The target is a KTSC domain-containing protein from Alphaproteobacteria, possibly just one domain of it: MVRLNSSAIWRAEYDAEERLLHLWFAGDDKPYGYRDVPEEVFDDLCAAESQGRYFAAHIRDRYEVIPPP

The starting binder is a nanobody, numbered sequentially rather than by an antibody scheme: QVQLVESGGGLVQAGGSLRLSCAASGSSLILLRMGWYRQAPGKQRELVAVIWINGSTKYADSVEGRSTISSDNAKNTVYLQLSSLKPEDTAVYYCNARYRSRGNPAERYDYWGQGTQVTVSS

In silico complex, binder last:
């Protein structure tokens, strides 16, 4: 589990073998999944000054989405 | 080309605490994250804790709640506070730093320290 330094996205998990990124948005305790995300995108998200802006620019609408259970 | 200097290891009684430090030399590469891994005899090297340049953190389950990773970015230095130490925490602790290229953001470089021994006696 990665604890993000962000008010918009508070948690991330990444499975490198499945290339599967899970993101927990503020106010939610269940994640959205994103398929086929490169590890460098996950790493850059974790390192970004604003995870919300990074998500909007590089992840939103770019990968197949798995809605929360 | 990047040198990592670890300090703070040693012998400690069970239930005690240690603070590990790691300083990275300057580089033209872009620092993304720093952290620690550990390797006990006969075991694979495992993640302990990582902190990204913006302050995001990850902890192994085995140390969550007993460890705190922090950084002083002005000094390119990362710290790991270990508390409530157990004999099972005995291992060589290695500092790791990951950088990316300025010219090609997909190029990532991992550097490793020489390791510092932590020994927890019962």
């Amino acid at each position: 589990m990665v604890r993000l330094n962000s008010s918009a996205i508070w948690r991330a998990e990444y499975d490198a073998e499945e290339r599967l990124l899970h993101l927990w948005f503020a106010g939610d305790d269940k994640p959205y999944g994103y398929r086929d995300v490169p590890e460098e995108v996950f790493d850059d998200l974790c390192a970004a000054e604003s995870q919300g802006r990074y998500f909007a620019a590089h992840i939103r609408d770019r990968y197949e989405v798995i809605p929360p259970p | 080309q990047v040198q990592l200097v670890e300090s703070g290891g040693g012998l400690v009684q069970a239930g005690g605490s240690l603070r590990l430090s790691c300083a990275a030399s300057g580089s033209s590469l872009i620092l993304l994250r720093m952290g620690w891994y550990r390797q006990a005899p006969g075991k694979q090297r495992e993640l302990v804790a990582v902190i990204w340049i913006n302050g995001s953190t990850k902890y192994a389950d085995s140390v969550e709640g007993r460890s705190t990773i922090s950084s002083d970015n002005a000094k390119n230095t990362v710290y790991l506070q270990l508390s409530s130490l157990k004999p099972e925490d005995t291992a060589v602790y290695y500092c790791n730093a990951r950088y990316r290229s300025r010219g090609n953001p997909a190029e990532r470089y991992d550097y490793w320290g020489q390791g510092t021994q932590v020994t927890v006696s019962s």

The site has two parts. A helical stretch of the target presents acidic Glu39, Glu40, Asp43 and Asp44, followed by Cys46, Ala47, a loop at Ala48 and Glu49, and Gln51. Beside it lies the target's N-terminal segment, Met1 to Asn5. The binder meets the acids with arginines from its CDR1 and CDR3 loops, while CDR2 covers the rest. All structures and binding effects here are computed, not measured. Each step alters the reference, meaning the best design so far, and changed residues always belong to the binder.

Step 1 changes leucine 32 to arginine in CDR1, where the leucine only grazes the target's Asp43, Asp44 and Ala47. The design ranks worse and is set aside. Arg32 forms a salt bridge with Asp44, as does the binder's Arg100, but the binder's Arg108 loses its bridge to Asp43. Another arginine may simply compete for acids that already have partners.

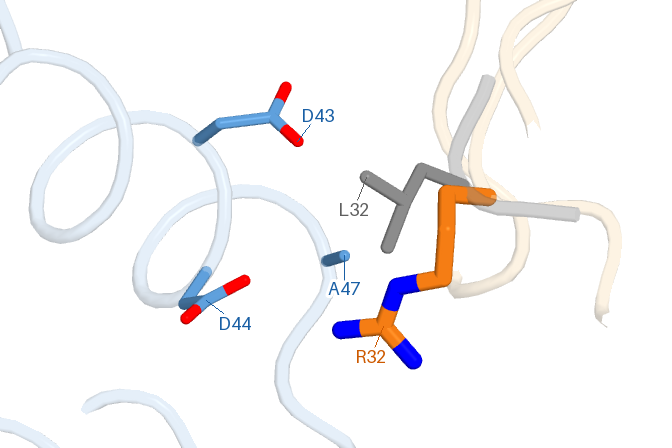
Leucine 32 to arginine near the target's Asp43, Asp44 and Ala47, with the old side chain gray, the new one orange and target residues blue. Dashes in these pictures mark polar contacts in a single prediction; the text goes by what most predictions agree on, which may be fewer bonds.

Step 2 makes two CDR2 changes, isoleucine 53 to valine and threonine 57 to aspartate. Ile53 brushes the target's Ala47, and Thr57 makes a backbone-to-backbone hydrogen bond with its Arg3. Computed binding hardly moves, so the reference stands. Val53 rests against Ala47, while Asp57 has no lasting contact; a small gain and a small loss may cancel.

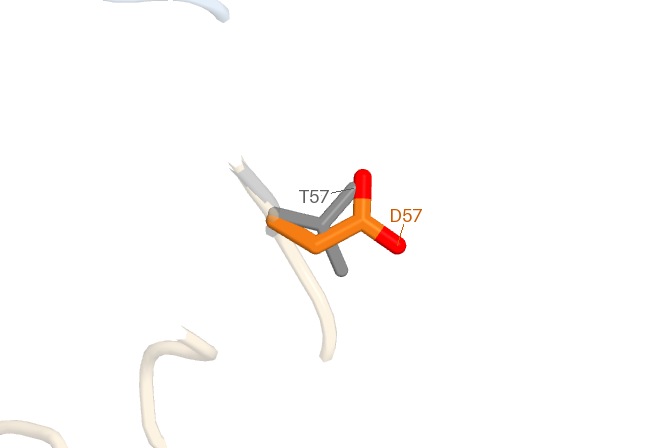
Threonine 57 to aspartate, with the old binder overlaid on the new pose and no target residue near enough to draw.

Step 3 changes arginine 98 to glutamate in CDR3, where the arginine forms salt bridges with the target's Glu39 and Asp43. This is predicted to weaken binding greatly, and the model cannot place the binder reliably. Reversing the charge probably turns attraction to these acids into repulsion.

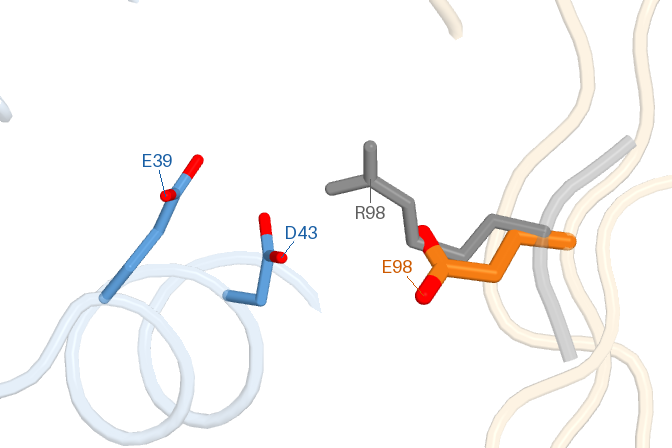
Arginine 98 to glutamate beside the target's Glu39 and Asp43.

Step 4 combines tryptophan 52 to leucine with arginine 98 to tyrosine. Trp52, in CDR2, lies against the target's Val2, Cys46 and Ala47 and hydrogen-bonds to Asp43, which also pairs with Arg98, as does Glu39. The variant ranks far worse, with no dependable pose. Leucine lacks the broad ring and its hydrogen-bond donor, and tyrosine lacks the charge, so either could be responsible.

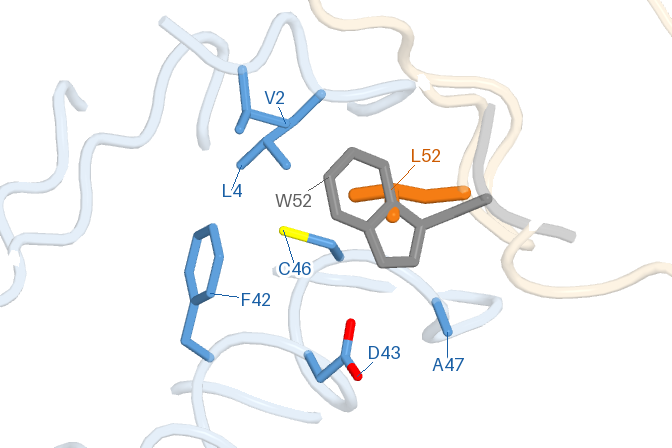
Tryptophan 52 to leucine, overlaid on the earlier pose, with the target's Val2, Asp43, Cys46 and Ala47 among the residues shown.

Step 5 changes serine 56 to aspartate in CDR2. The serine sits against the target's Leu4 and hydrogen-bonds to Gln51 and the backbone of Asn5 and Cys46. Computed binding goes down sharply, and the binder's placement becomes uncertain. Aspartate is larger, charged and unable to donate a side-chain hydrogen bond, which probably suits this snug spot poorly.

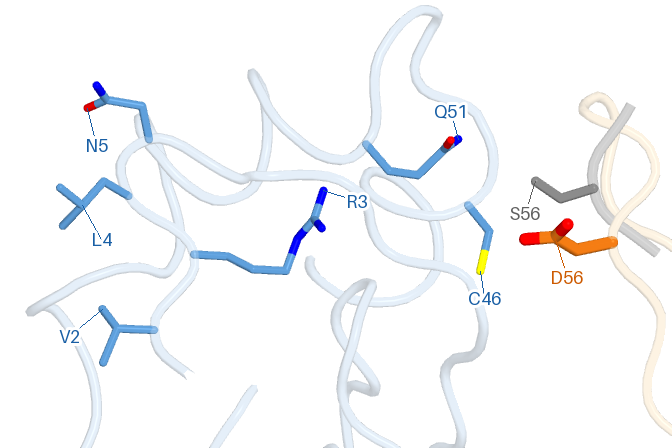
Serine 56 to aspartate among the target's Leu4, Asn5, Cys46 and Gln51.

Step 6 changes arginine 98 to phenylalanine and arginine 108 to histidine, both in CDR3. Arg98 pairs with the target's Glu39 and Asp43; Arg108 lies along Glu40 and pairs with Asp43 and Asp44. The result ranks far worse and yields no trustworthy complex. Phenylalanine is neutral and histidine mostly so, likely leaving the acids short of partners, though the two effects cannot be separated.

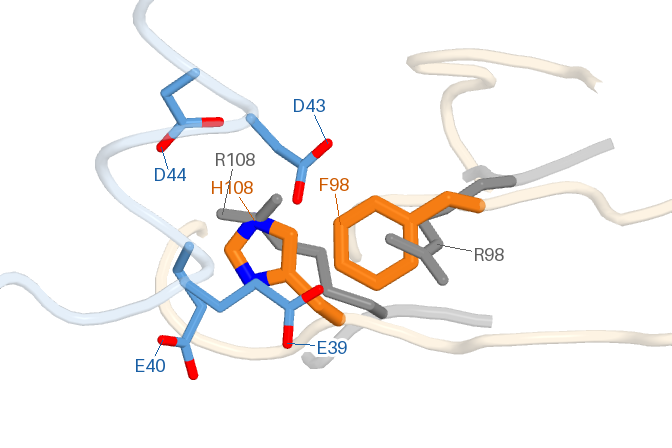
Arginine 98 to phenylalanine and arginine 108 to histidine, facing the target's Glu39, Glu40, Asp43 and Asp44.

Step 7 pairs tryptophan 52 to tyrosine with isoleucine 53 to tryptophan. Trp52 spans the target's Val2, Asp43, Cys46 and Ala47, while Ile53 just reaches Ala47. Predicted binding falls steeply, leaving the pose unresolved. Tyrosine may not reproduce tryptophan's shape and bonding geometry, or the new bulk at 53 may crowd the helix.

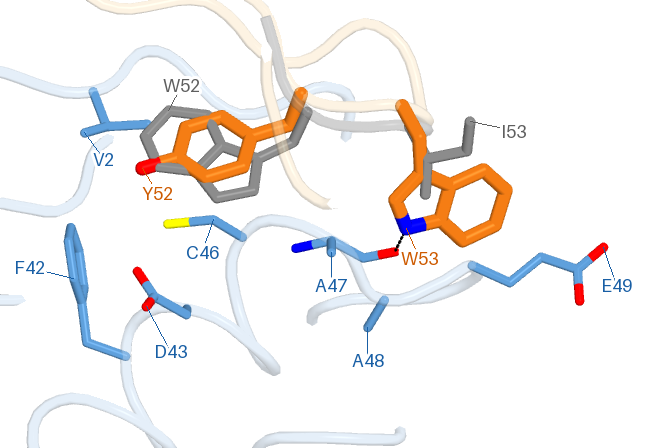
Tryptophan 52 to tyrosine and isoleucine 53 to tryptophan near the target's Val2, Asp43, Cys46 and Ala47.

Step 8 again changes tryptophan 52 to tyrosine, now with lysine 58 to tryptophan. Both original CDR2 residues lean on the target's Val2. This design also ranks far worse, without a convincing pose. Losing Trp52 is the feature shared with steps 4 and 7, which suggests it matters, but each has a second change that could contribute.

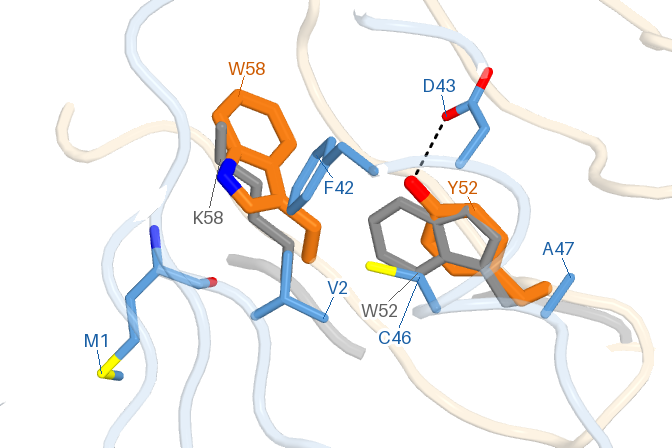
Tryptophan 52 to tyrosine and lysine 58 to tryptophan near the target's Met1, Val2, Asp43 and Cys46.

Step 9 changes serine 56 to tyrosine, at the spot enclosed by the target's Leu4, Asn5, Cys46 and Gln51. The change is predicted to weaken binding severely, and no reliable pose emerges. Tyrosine keeps a hydroxyl but holds it at the end of a large ring. Together with step 5, this suggests room only for a small side chain.

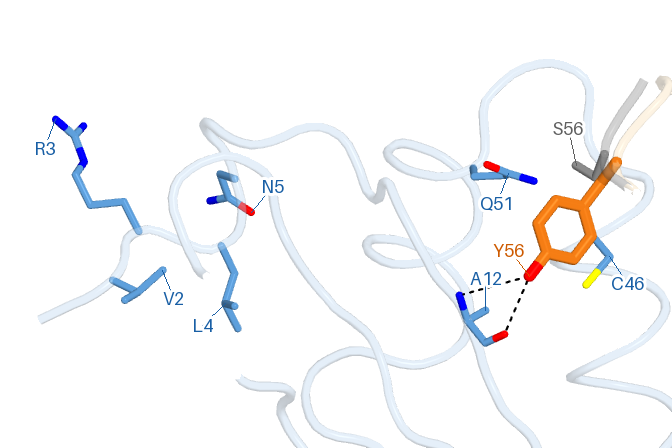
Serine 56 to tyrosine among the target's Leu4, Asn5, Cys46 and Gln51.

Step 10 changes isoleucine 30 to leucine in CDR1 and asparagine 54 to phenylalanine in CDR2. Ile30 has no persistent target contact. Asn54 touches the target's Ala47 and Ala48, hydrogen-bonds to the backbone of Cys46 and Ala48, and bonds through its own backbone to Asn5. Computed binding goes up substantially, and both changes enter the reference. Leu30 stays off the target, while Phe54 keeps the Asn5 bond and lies on Ala48 and Glu49. The binder's Arg100 gains a salt bridge to Asp44, and its Arg98 loses the one to Glu39. The ring's cover of the loop plausibly outweighs the lost hydrogen bonds, although an indirect effect of Leu30 remains possible.

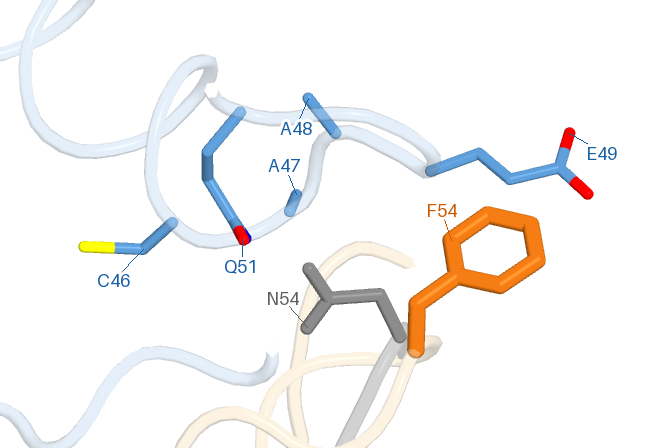
Asparagine 54 to phenylalanine beside the target's Cys46, Ala47, Ala48, Glu49 and Gln51.

Step 11 combines leucine 32 to methionine with arginine 108 to glutamine. In this reference Leu32 rests on the target's Ala47, and Arg108 pairs with Asp43 and Asp44 while lying along Glu40 and hydrogen-bonding to its backbone. The design ranks far worse and has no settled pose. Glutamine cannot form salt bridges, a likely cause, though the methionine may share the blame.

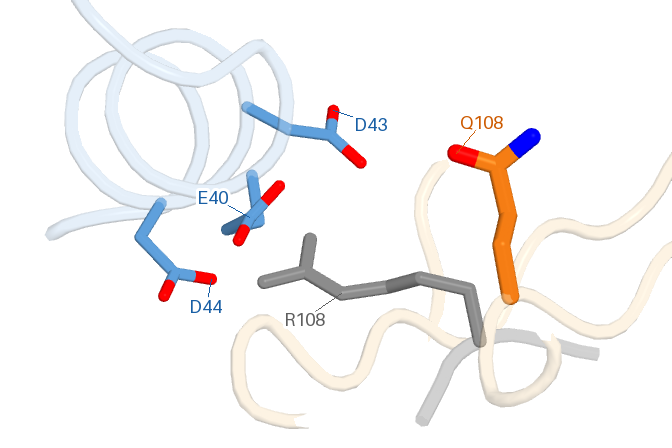
Arginine 108 to glutamine, overlaid on the earlier pose, with the target's Glu40, Asp43 and Asp44.

Step 12 changes only arginine 108 to isoleucine, replacing that same partner of the target's Glu40, Asp43 and Asp44. Computed binding drops heavily, and the complex cannot be modelled with confidence. Losing Arg108 is therefore sufficient on its own. All the replacements tried here lack its reach and full positive charge, which this acidic patch appears to need.

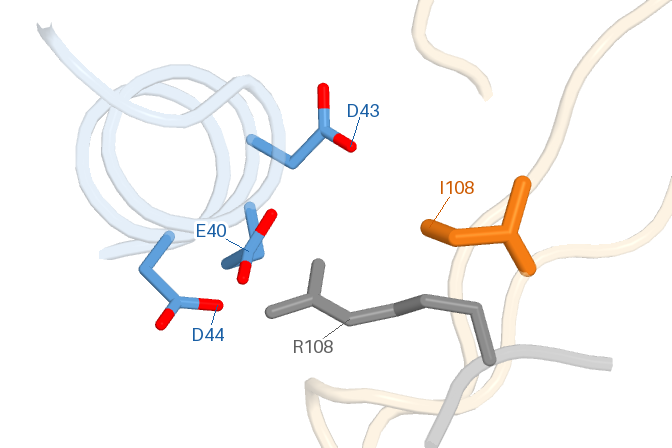
Arginine 108 to isoleucine opposite the target's Glu40, Asp43 and Asp44.

Step 13 changes leucine 32 to isoleucine and tryptophan 52 to phenylalanine. Both original residues touch the target's Ala47, and Trp52 also reaches Val2, Cys46 and Asp43. The pair ranks far worse. Ile32 only skims Asp43 and Ala47; Phe52 stays on Cys46 and Ala47 but loses Val2 and the Asp43 hydrogen bond. A smaller ring without a donor seems to do only part of tryptophan's job, though looser packing at 32 may also count.

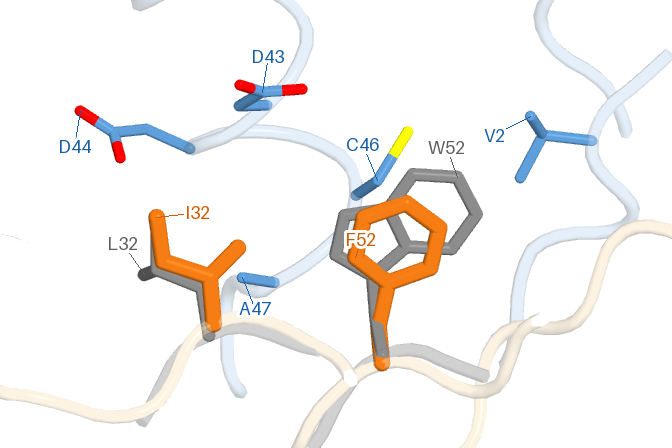
Leucine 32 to isoleucine and tryptophan 52 to phenylalanine near the target's Val2, Asp43, Cys46 and Ala47.

Step 14 changes phenylalanine 54 to glutamine, where the ring covers the target's Ala48 and Glu49 and the backbone bonds to Asn5. Computed binding goes down, so phenylalanine stays. Gln54 keeps the same partners, and the contacts alone do not explain the drop. A rigid, nonpolar ring may cover this loop better than a flexible amide, consistent with step 10.

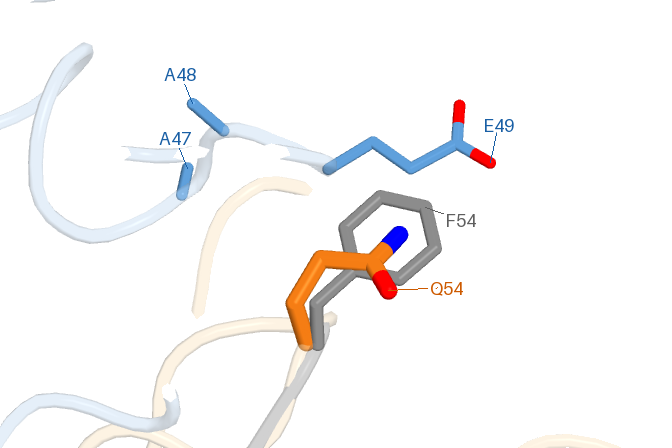
Phenylalanine 54 to glutamine beside the target's Ala47, Ala48 and Glu49.

Step 15 changes threonine 57 to tyrosine. The threonine meets the target's Arg3 only through their backbone hydrogen bond. The change is predicted to strengthen binding and joins the reference. Tyr57 preserves that bond and also packs against Arg3, while the binder's Ser56 gains a further hydrogen bond to Asn5. Aromatic rings pack well against arginine, so the tyrosine probably adds a surface that neither threonine nor aspartate supplies.

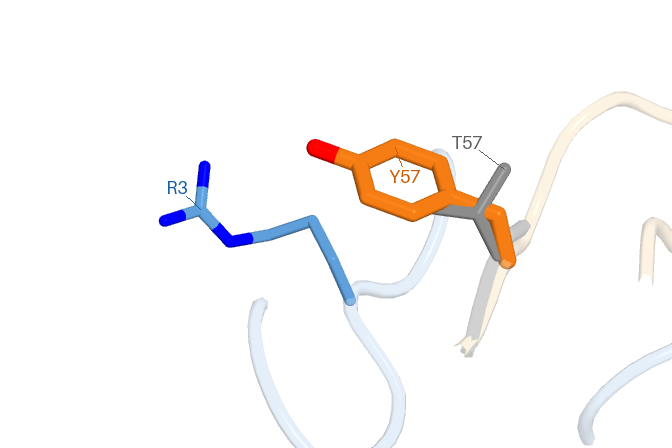
Threonine 57 to tyrosine next to the target's Arg3.

Step 16 combines isoleucine 53 to leucine with phenylalanine 54 to tryptophan. Ile53 now sits on the target's Ala47, and Phe54 contacts Ala48, Glu49 and Asn5. The variant ranks far worse. Leu53 has no stable contact, and Trp54 lands on a different patch, the target's Glu13, His22, Trp24 and Pro31, hydrogen-bonding to His22. The binder's Ser56 loses its bonds to Asn5 and Gln51. Either the larger ring or the altered branching at 53 may dislodge CDR2 from its site.

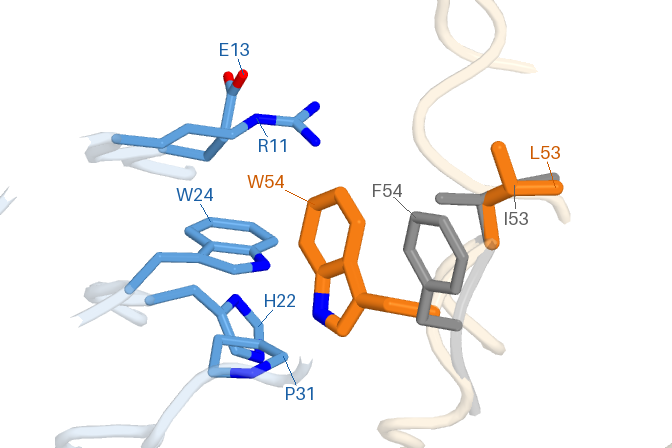
Isoleucine 53 to leucine and phenylalanine 54 to tryptophan, with the old binder overlaid on the new pose, near the target's Glu13, His22, Trp24 and Pro31.

Step 17 changes arginine 100 to lysine in CDR3, where the arginine pairs with the target's Asp44. The design ranks about level, and the reference keeps arginine. Lys100 forms the same salt bridge, suggesting that either positive side chain serves here.

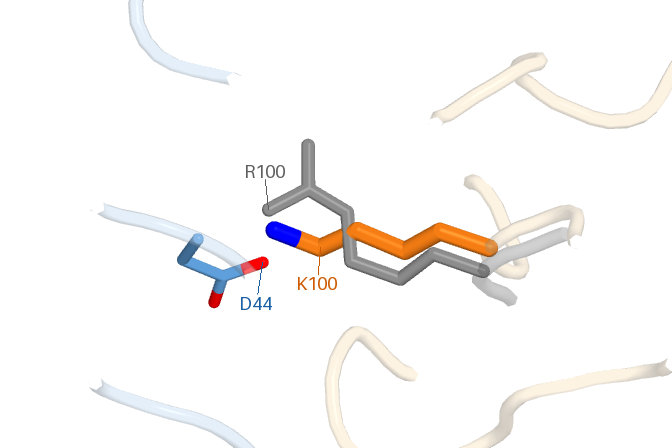
Arginine 100 to lysine beside the target's Asp44.

The best design carries isoleucine 30 to leucine, asparagine 54 to phenylalanine and threonine 57 to tyrosine. It ranks far better than the start and has a confidently predicted interface: QVQLVESGGGLVQAGGSLRLSCAASGSSLLLLRMGWYRQAPGKQRELVAVIWIFGSYKYADSVEGRSTISSDNAKNTVYLQLSSLKPEDTAVYYCNARYRSRGNPAERYDYWGQGTQVTVSS

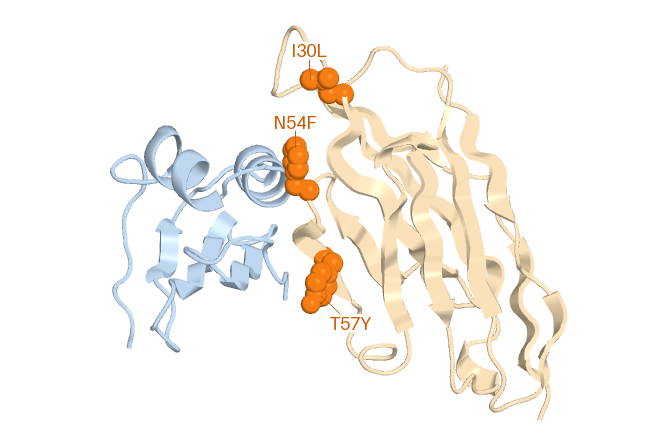
The whole final complex, with the target pale blue, the binder pale orange and side chains that differ from the start as orange spheres.

For this target, the predictions favor positive charge in CDR3 facing Asp43 and Asp44: arginine at binder positions 98 and 108, and arginine or lysine at 100. In CDR2 they favor a small serine at 56, hydrogen-bonded between the target's N-terminal segment and helix, with phenylalanine at 54 over Ala48 and Glu49 and tyrosine at 57 against Arg3. They also favor keeping Trp52, which joins nonpolar packing to a hydrogen bond with Asp43, although it is never changed alone. Ile53 and Lys58 complete the packing on Ala47 and on Met1 and Val2, respectively. The predictions argue against removing the charge at 98 or 108, enlarging 56, putting glutamine at 54 or adding arginine at 32, and, less certainly, against tryptophan at 53, 54 or 58.